Client: The target is a PD-(D/E)XK endonuclease-like domain-containing protein from Bacteroidota.

Target sequence: MNIVQHPKLSPLFQASEKVLNERDIITPERILRPDRINIHRDRSVTIIDYKTGSPKEQYEYQINSYAMVLQDMGYRVKEKLLVYSNHDKIVINKT

Starting nanobody, numbered sequentially: QVQLQESGGGLVQPGGSLRLSCAASGRTDNIGPMSWFRQAPGKEREFVATALRSSGSTFYADSVQGRFTVSRDNAKNTVYLQMNSLKPEDTAVYYCAIYGLDPDFQLTQYWGQGTQVTVSS

Co-folded model of the target and the binder:
Amino acid sequence: MNIVQHPKLSPLFQASEKVLNERDIITPERILRPDRINIHRDRSVTIIDYKTGSPKEQYEYQINSYAMVLQDMGYRVKEKLLVYSNHDKIVINKT
Amino acid sequence: QVQLQESGGGLVQPGGSLRLSCAASGRTDNIGPMSWFRQAPGKEREFVATALRSSGSTFYADSVQGRFTVSRDNAKNTVYLQMNSLKPEDTAVYYCAIYGLDPDFQLTQYWGQGTQVTVSS
């Protein structure tokens, strides 16, 4: 099963979804570069960060920093997804 | 798109004060954090201060904490930096920056052109 066929992820790859893949975001401490931002029609967003290996606390800090900036810009953060892809297995950590 | 215009820089003696302004114009919906950075000659650009739109929370670099105050007027899309007790080390070009999500759904950095602050006897 690949990422675009996974039941929880496949809606995010539909052609009608607006996508922002990688961009520098200036924050007080550092530049933020989320892997993917889906912008839904109701101005909500889903933040997706792809990782390999084991979960680390710093990954949750990173995705929460992305969420803070987007919320301050007026978007509602619908979901924050850390997607771990190791070989053919996909694990989604919804934070 | 969005344009940022800084003003208020100048020459001031140590211990003096300056107030910087940065007004955003153009596509100004969805402005979130408004930030100040600075760059001294021969050094990398460094963070100075940020004001969040919704909460009003402010954050400062350690080197300016207690001397600088960031504030904003959301109706005017303008951020201010009140700089007190200025030191020669504060000499730099000061830039404002915002995050933007333009109509083409690109999350974009927008920077002003900068305003020079010189602290010298």
């Amino acid at each position: 099963m690949n990422i675009v066929q996974h039941p929880k992820l496949s809606p995010l790859f539909q052609a009608s979804e607006k996508v922002l893949n990688e961009r520098d975001i200036i924050t007080p401490e550092r530049i933020l570069r989320p892997d993917r931002i889906n912008i839904h029609r109701d101005r909500s967003v889903t933040i997706i960060d792809y990782k390999t290996g084991s979960p680390k606390e710093q990954y949750e800090y990173q995705i929460n920093s992305y969420a803070m900036v987007l919320q301050d810009m007026g978007y509602r953060v619908k979901e924050k997804l850390l997607v771990y892809s190791n070989h053919d297995k996909i694990v989604i950590n919804k934070t | 798109q969005v344009q940022l215009q800084e003003s208020g820089g100048g020459l001031v003696q140590p211990g003096g004060s300056l107030r910087l302004s940065c007004a955003a114009s153009g596509r100004t919906d969805n402005i979130g954090p408004m930030s100040w950075f600075r760059q001294a000659p021969g050094k990398e650009r460094e963070f100075v201060a940020t004001a969040l739109r919704s909460s009003g929370s402010t954050f400062y670099a350690d080197s300016v904490q207690g001397r600088f105050t960031v504030s904003r007027d959301n109706a005017k899309n303008t951020v201010y930096l009140q700089m007190n007790s200025l030191k020669p080390e504060d000499t730099a070009v000061y830039y404002c920056a915002i995050y933007g999500l333009d109509p083409d759904f690109q999350l974009t950095q927008y920077w002003g052109q900068g305003t020079q602050v010189t602290v010298s006897s």

Consultant: Every structure and binding effect here comes from computation rather than experiment.

Client: Is L52F/Y99T expected to increase the nanobody's affinity?

Consultant: Yes, an increase is expected. In CDR2, Phe52 keeps leucine's contact with target Asp72 and also reaches Pro28 and Met68. In CDR3, Thr99 sheds much of tyrosine's packing but still hydrogen-bonds to the backbone of target Ile26. Either edit could be responsible, and both enter the baseline.

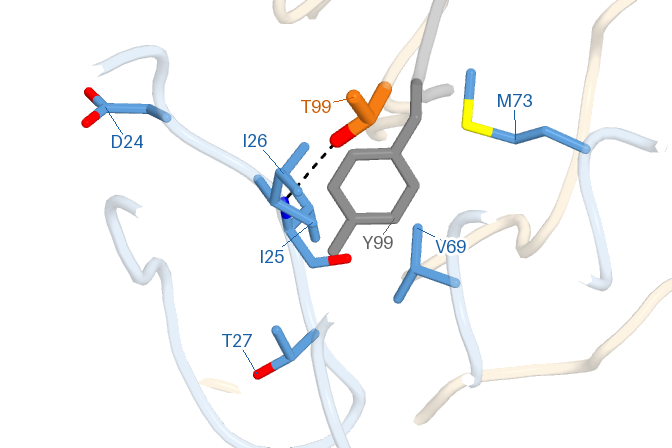
Y99T near target Ile25, Ile26, Val69 and Met73, with the old side chain gray, the new orange and the target blue. In every panel, a dashed line is a polar contact in that particular model; only those that persist from model to model count as bonds in the text.

Client: Is G32D/Q106Y a gain, a loss or neutral?

Consultant: A large predicted loss. Gly32 in CDR1 only grazes target Asp72 and Met73, as Gln106 in CDR3 does Leu20 and Arg23. The variant has no reliable pose, so repulsion between Asp32 and target Asp72 is only a possibility.

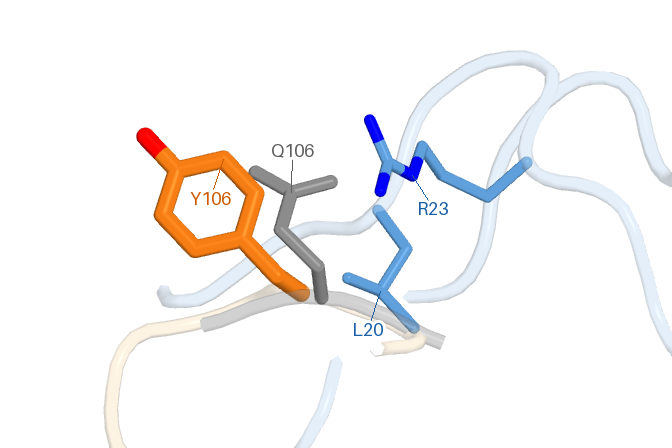
Q106Y beside target Leu20 and Arg23.

Client: Does T99F/Q106A weaken or strengthen binding?

Consultant: It weakens predicted binding. Phe99 covers more target surface, including Val69 and Met73, but cannot hydrogen-bond to Ile26, which may outweigh the packing. Ala106 stays peripheral.

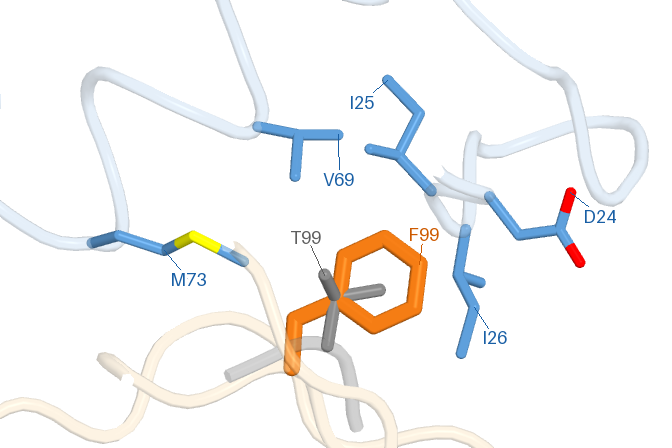
T99F among target Asp24, Ile25, Ile26, Val69 and Met73.

Client: Should N30G/Q106R raise affinity?

Consultant: No, essentially no change is expected. Gly30 gives up a CDR1 hydrogen bond to target Arg43, while Arg106 rests against the like-charged target Arg23. The effects may be small or may cancel. The baseline stays.

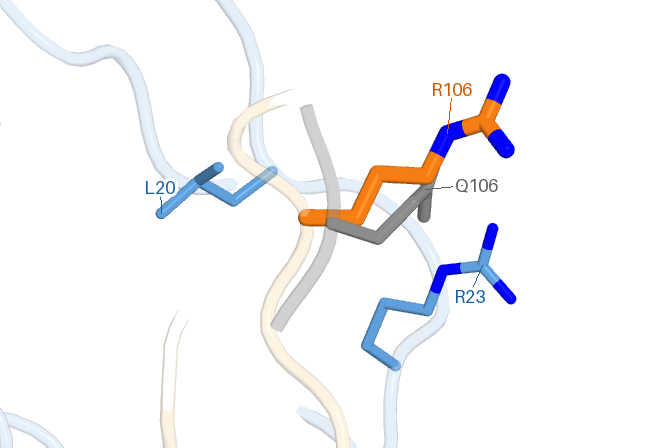
Q106R near target Leu20 and Arg23.

Client: How would you label N30W/G32A?

Consultant: A predicted loss. Tryptophan replaces the asparagine bonded to target Arg43, and alanine adds a methyl near Asp72 and Met73. CDR1 may lack room, but the pose is too uncertain to tell.

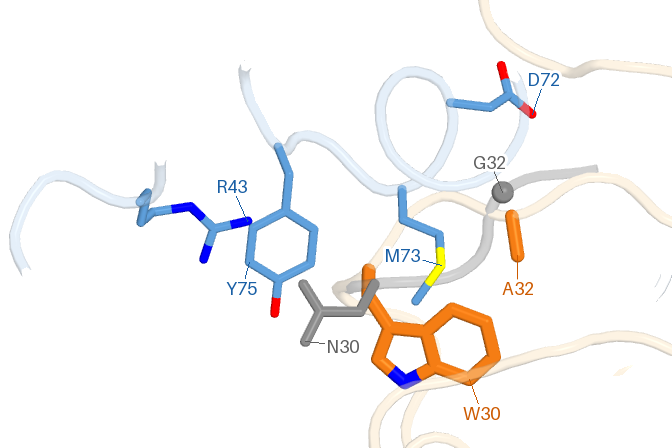
N30W/G32A near target Arg43, Asp72, Met73 and Tyr75.

Client: Does G32T/T50S strengthen or weaken binding?

Consultant: It sharply weakens predicted binding, leaving no dependable pose. Thr50 in CDR2 only brushes target Thr27 and Pro28, and serine is a modest change. I suspect the loss of Gly32, whose size or backbone freedom may matter.

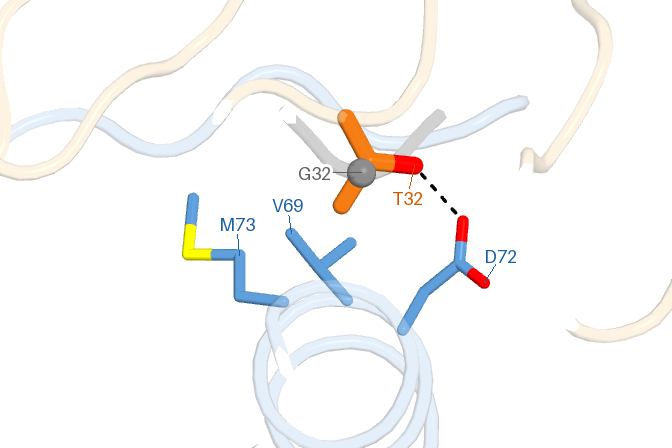
G32T beside target Val69, Asp72 and Met73.

Client: Is higher affinity expected from G32H/F105L?

Consultant: No, a large decrease is expected. Histidine adds bulk at position 32, and leucine replaces a CDR3 ring lying against target Lys18. Without a credible pose, neither can be singled out.

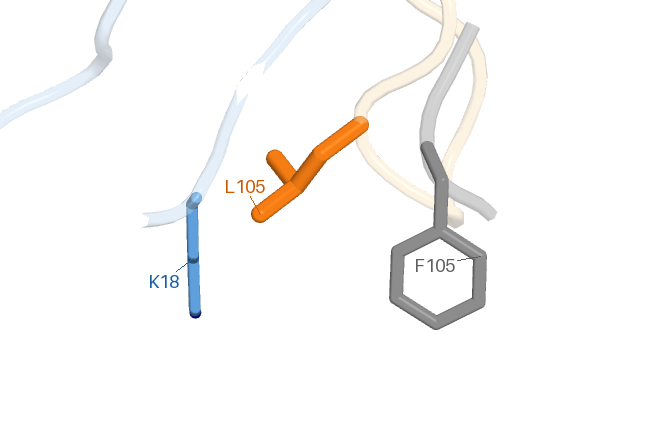
F105L beside target Lys18.

Client: Gain, loss or neutral for R53Y/Q106W?

Consultant: A predicted loss. Baseline Arg53 in CDR2 hydrogen-bonds with target Asp72, while Gln106 contributes little contact. The aromatic pair yields no trustworthy pose, so the cause remains unclear.

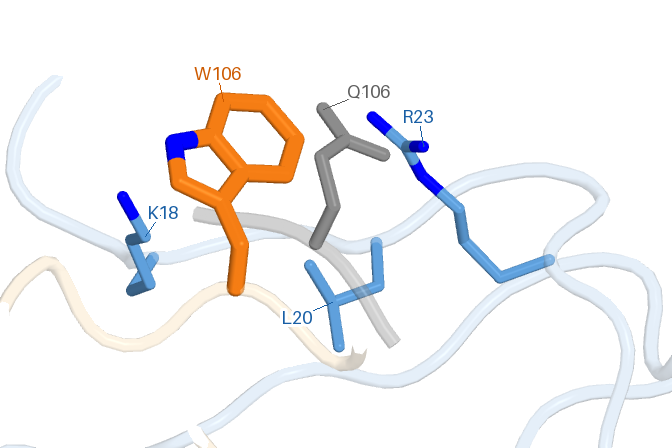
Q106W near target Lys18, Leu20 and Arg23.

Client: Does F52Q/L101T weaken or strengthen binding?

Consultant: It greatly weakens modelled binding, and the pose becomes uncertain. Phe52 packs against target Pro28, Met68 and Asp72, and CDR3's Leu101 against Ile39 and Tyr75. Polar replacements probably suit these largely hydrophobic patches poorly.

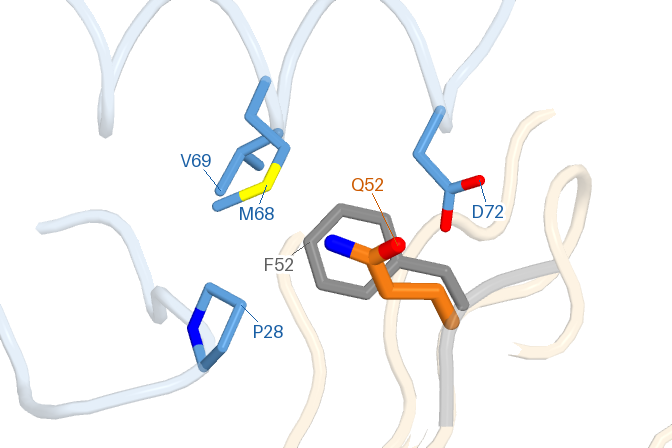
F52Q near target Pro28, Met68, Val69 and Asp72.

Client: Is Q106P/Q109I expected to increase affinity?

Consultant: Yes, a large increase is expected. Ile109 in CDR3 retains glutamine's contacts with target Asp24, Ile26 and Ile31 and adds Ile25, plausibly suiting this greasy strand surface. Pro106 hardly meets the target but may stiffen the loop. Binder Thr50 also gains a hydrogen bond to the Pro28 backbone. Both edits join the baseline, their shares unresolved.

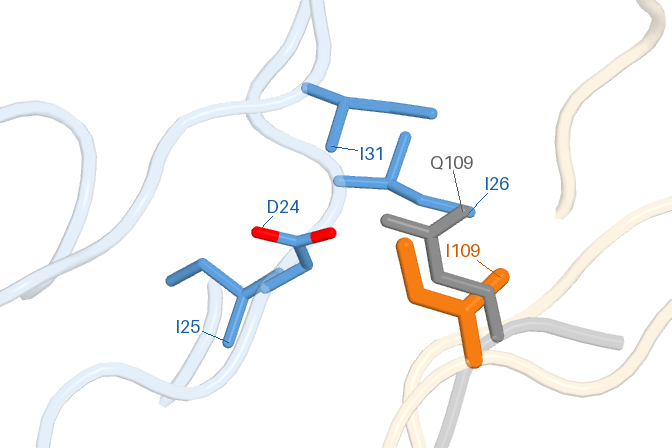
Q109I against target Asp24, Ile25, Ile26 and Ile31.

Client: How would you classify T50D/R53K?

Consultant: A large predicted loss. Asp50 loses that bond to target Pro28, perhaps because a carboxylate cannot donate to a backbone carbonyl as threonine can. Lys53 preserves its backbone's bond to target Asp72, making position 50 the likelier cause.

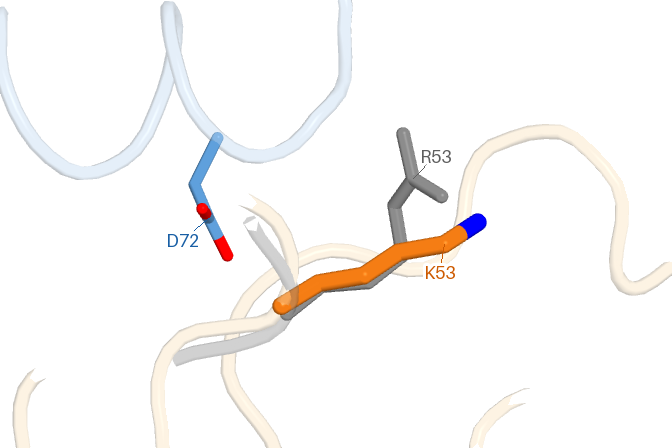
R53K beside target Asp72.

Client: Does N30F/T99M strengthen or weaken binding?

Consultant: It weakens predicted binding considerably. Phe30 loses the hydrogen bond to target Arg43, and Met99 the one to Ile26, despite wider packing. Thr50's bond disappears too. As with Phe99, extra hydrophobic contact seems a poor substitute.

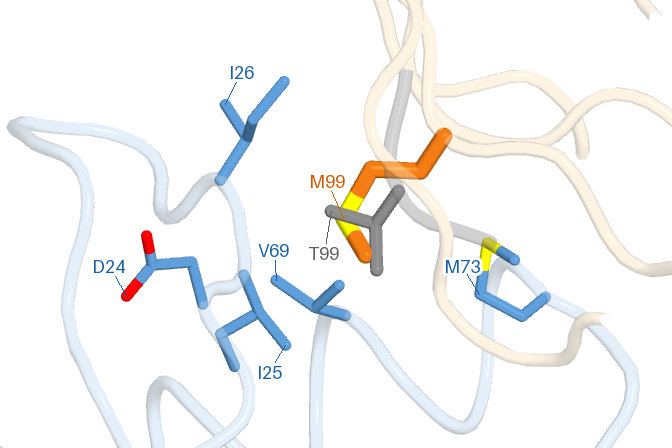
T99M among target Asp24, Ile25, Ile26, Val69 and Met73.

Client: Should T108L/I109Y increase affinity?

Consultant: No, a large decrease is expected. Leu108 in CDR3 still touches target Arg23 but lacks threonine's bond to the Asp24 backbone. Tyr109 hydrogen-bonds to Asp24 yet loses Ile25, and Thr50 again loses its bond. The larger ring may shift the fit.

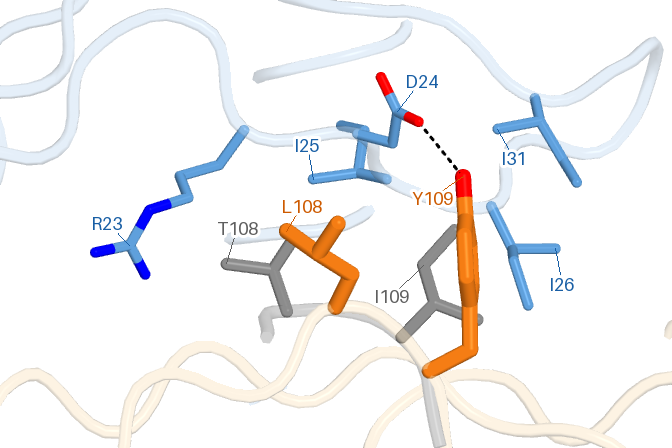
T108L/I109Y near target Arg23, Asp24, Ile25, Ile26 and Ile31.

Client: Is F59Y/T108Q a gain, a loss or neutral?

Consultant: Neutral in the predictions, so the baseline holds. Tyr59 in CDR2 sits on target Pro28 as phenylalanine does. Gln108 keeps the Arg23 contact without bonding to Asp24, suggesting that bond is dispensable.

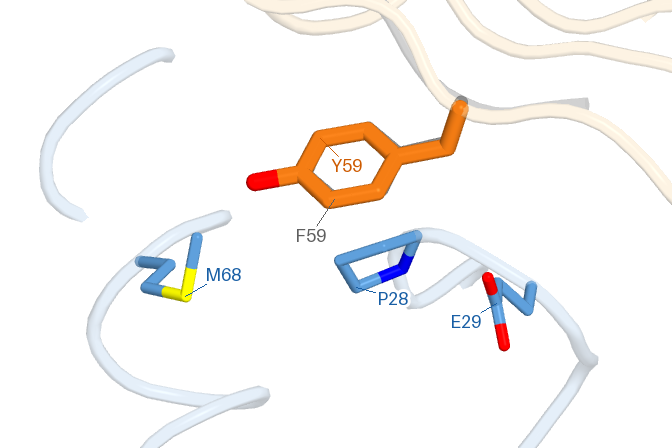
F59Y near target Pro28, Glu29 and Met68.

Client: Does G32H/T99E weaken or strengthen binding?

Consultant: It greatly weakens predicted binding, with no convincing pose. Gly32 is replaced again, and glutamate puts charge where Thr99 meets target Ile25, Met73 and the Ile26 backbone. Either could be disruptive.

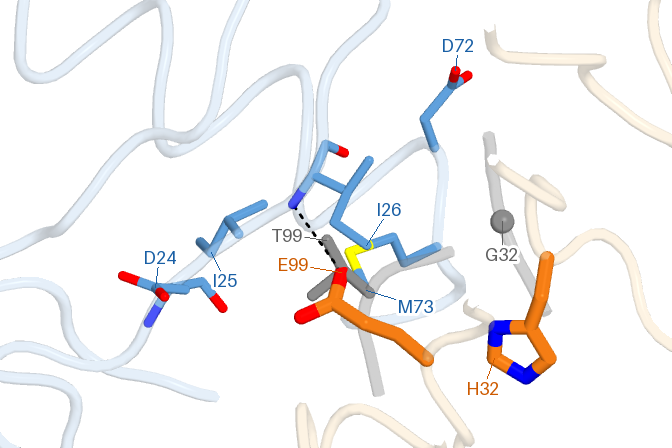
G32H/T99E near target Asp24, Ile25, Ile26, Asp72 and Met73.

Client: Is G100E/T108L expected to raise affinity?

Consultant: Yes, an increase is expected, and both edits enter the baseline. Leu108 trades the Asp24 bond for hydrophobic contact with target Leu20, keeping Arg23. In CDR3, Gly100 skims target Met73, whereas Glu100 has no lasting contact, so any contribution is unexplained. Leu108's presence here points to Tyr109 as the likely problem in T108L/I109Y.

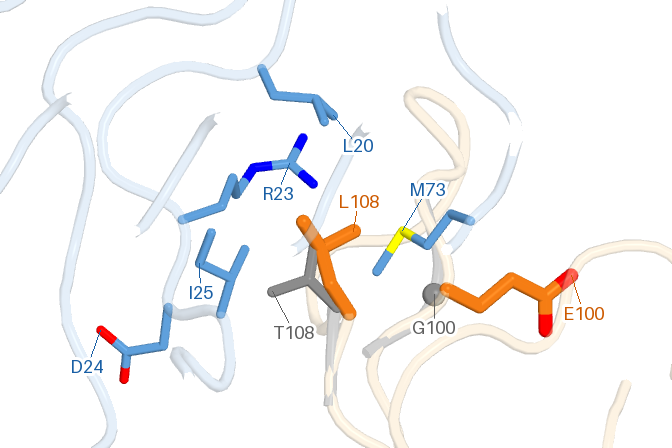
G100E/T108L near target Leu20, Arg23, Asp24, Ile25 and Met73.

Client: How would you label N30R/P33F?

Consultant: A large predicted loss. Arg30 could repel target Arg43, and phenylalanine could crowd the spot where CDR1's Pro33 meets target Val69 and Asp72. No reliable pose emerges to check either idea.

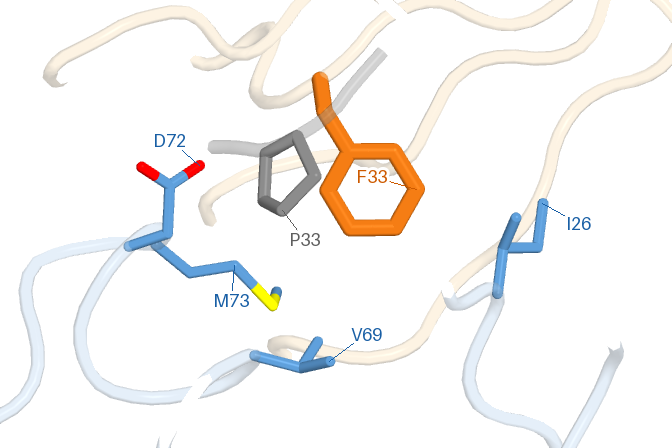
P33F near target Ile26, Val69, Asp72 and Met73.

Client: Which design is best overall?

Consultant: The one carrying L52F/Y99T/G100E/Q106P/T108L/Q109I. Its modelled interface is confident, and its predicted binding is far better than the starting nanobody's.

Final sequence: QVQLQESGGGLVQPGGSLRLSCAASGRTDNIGPMSWFRQAPGKEREFVATAFRSSGSTFYADSVQGRFTVSRDNAKNTVYLQMNSLKPEDTAVYYCAITELDPDFPLLIYWGQGTQVTVSS

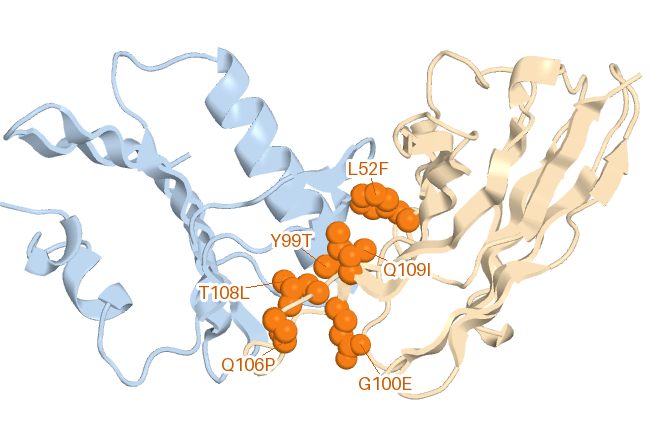
The final complex, target pale blue and binder pale orange, with side chains that differ from the start as orange spheres.

Client: What does this target want from a binder?

Consultant: The predictions favor hydrophobic coverage anchored by a few hydrogen bonds. The target's Ile25, Ile26 and Ile31 suit a branched aliphatic side chain at binder position 109, supported by framework Phe37 and Trp111. Target Leu20 suits leucine at 108, and the patch around Ile39, Leu70, Met73 and Tyr75 suits leucine at 101. Aromatic rings at binder 47, 52 and 59 cover target Pro28.

Threonines at binder 50 and 99 supply bonds to the target backbone at Pro28 and Ile26, while the backbone at binder 53 and 54 holds target Asp72.

The predictions disfavor replacing Gly32, bulky residues at 30 or 33, acids at 50 or 99, polar residues at 52 and 101, tyrosine at 109, and packing at 99 that costs its hydrogen bond. Since every edit comes paired, these single-position preferences remain inferences.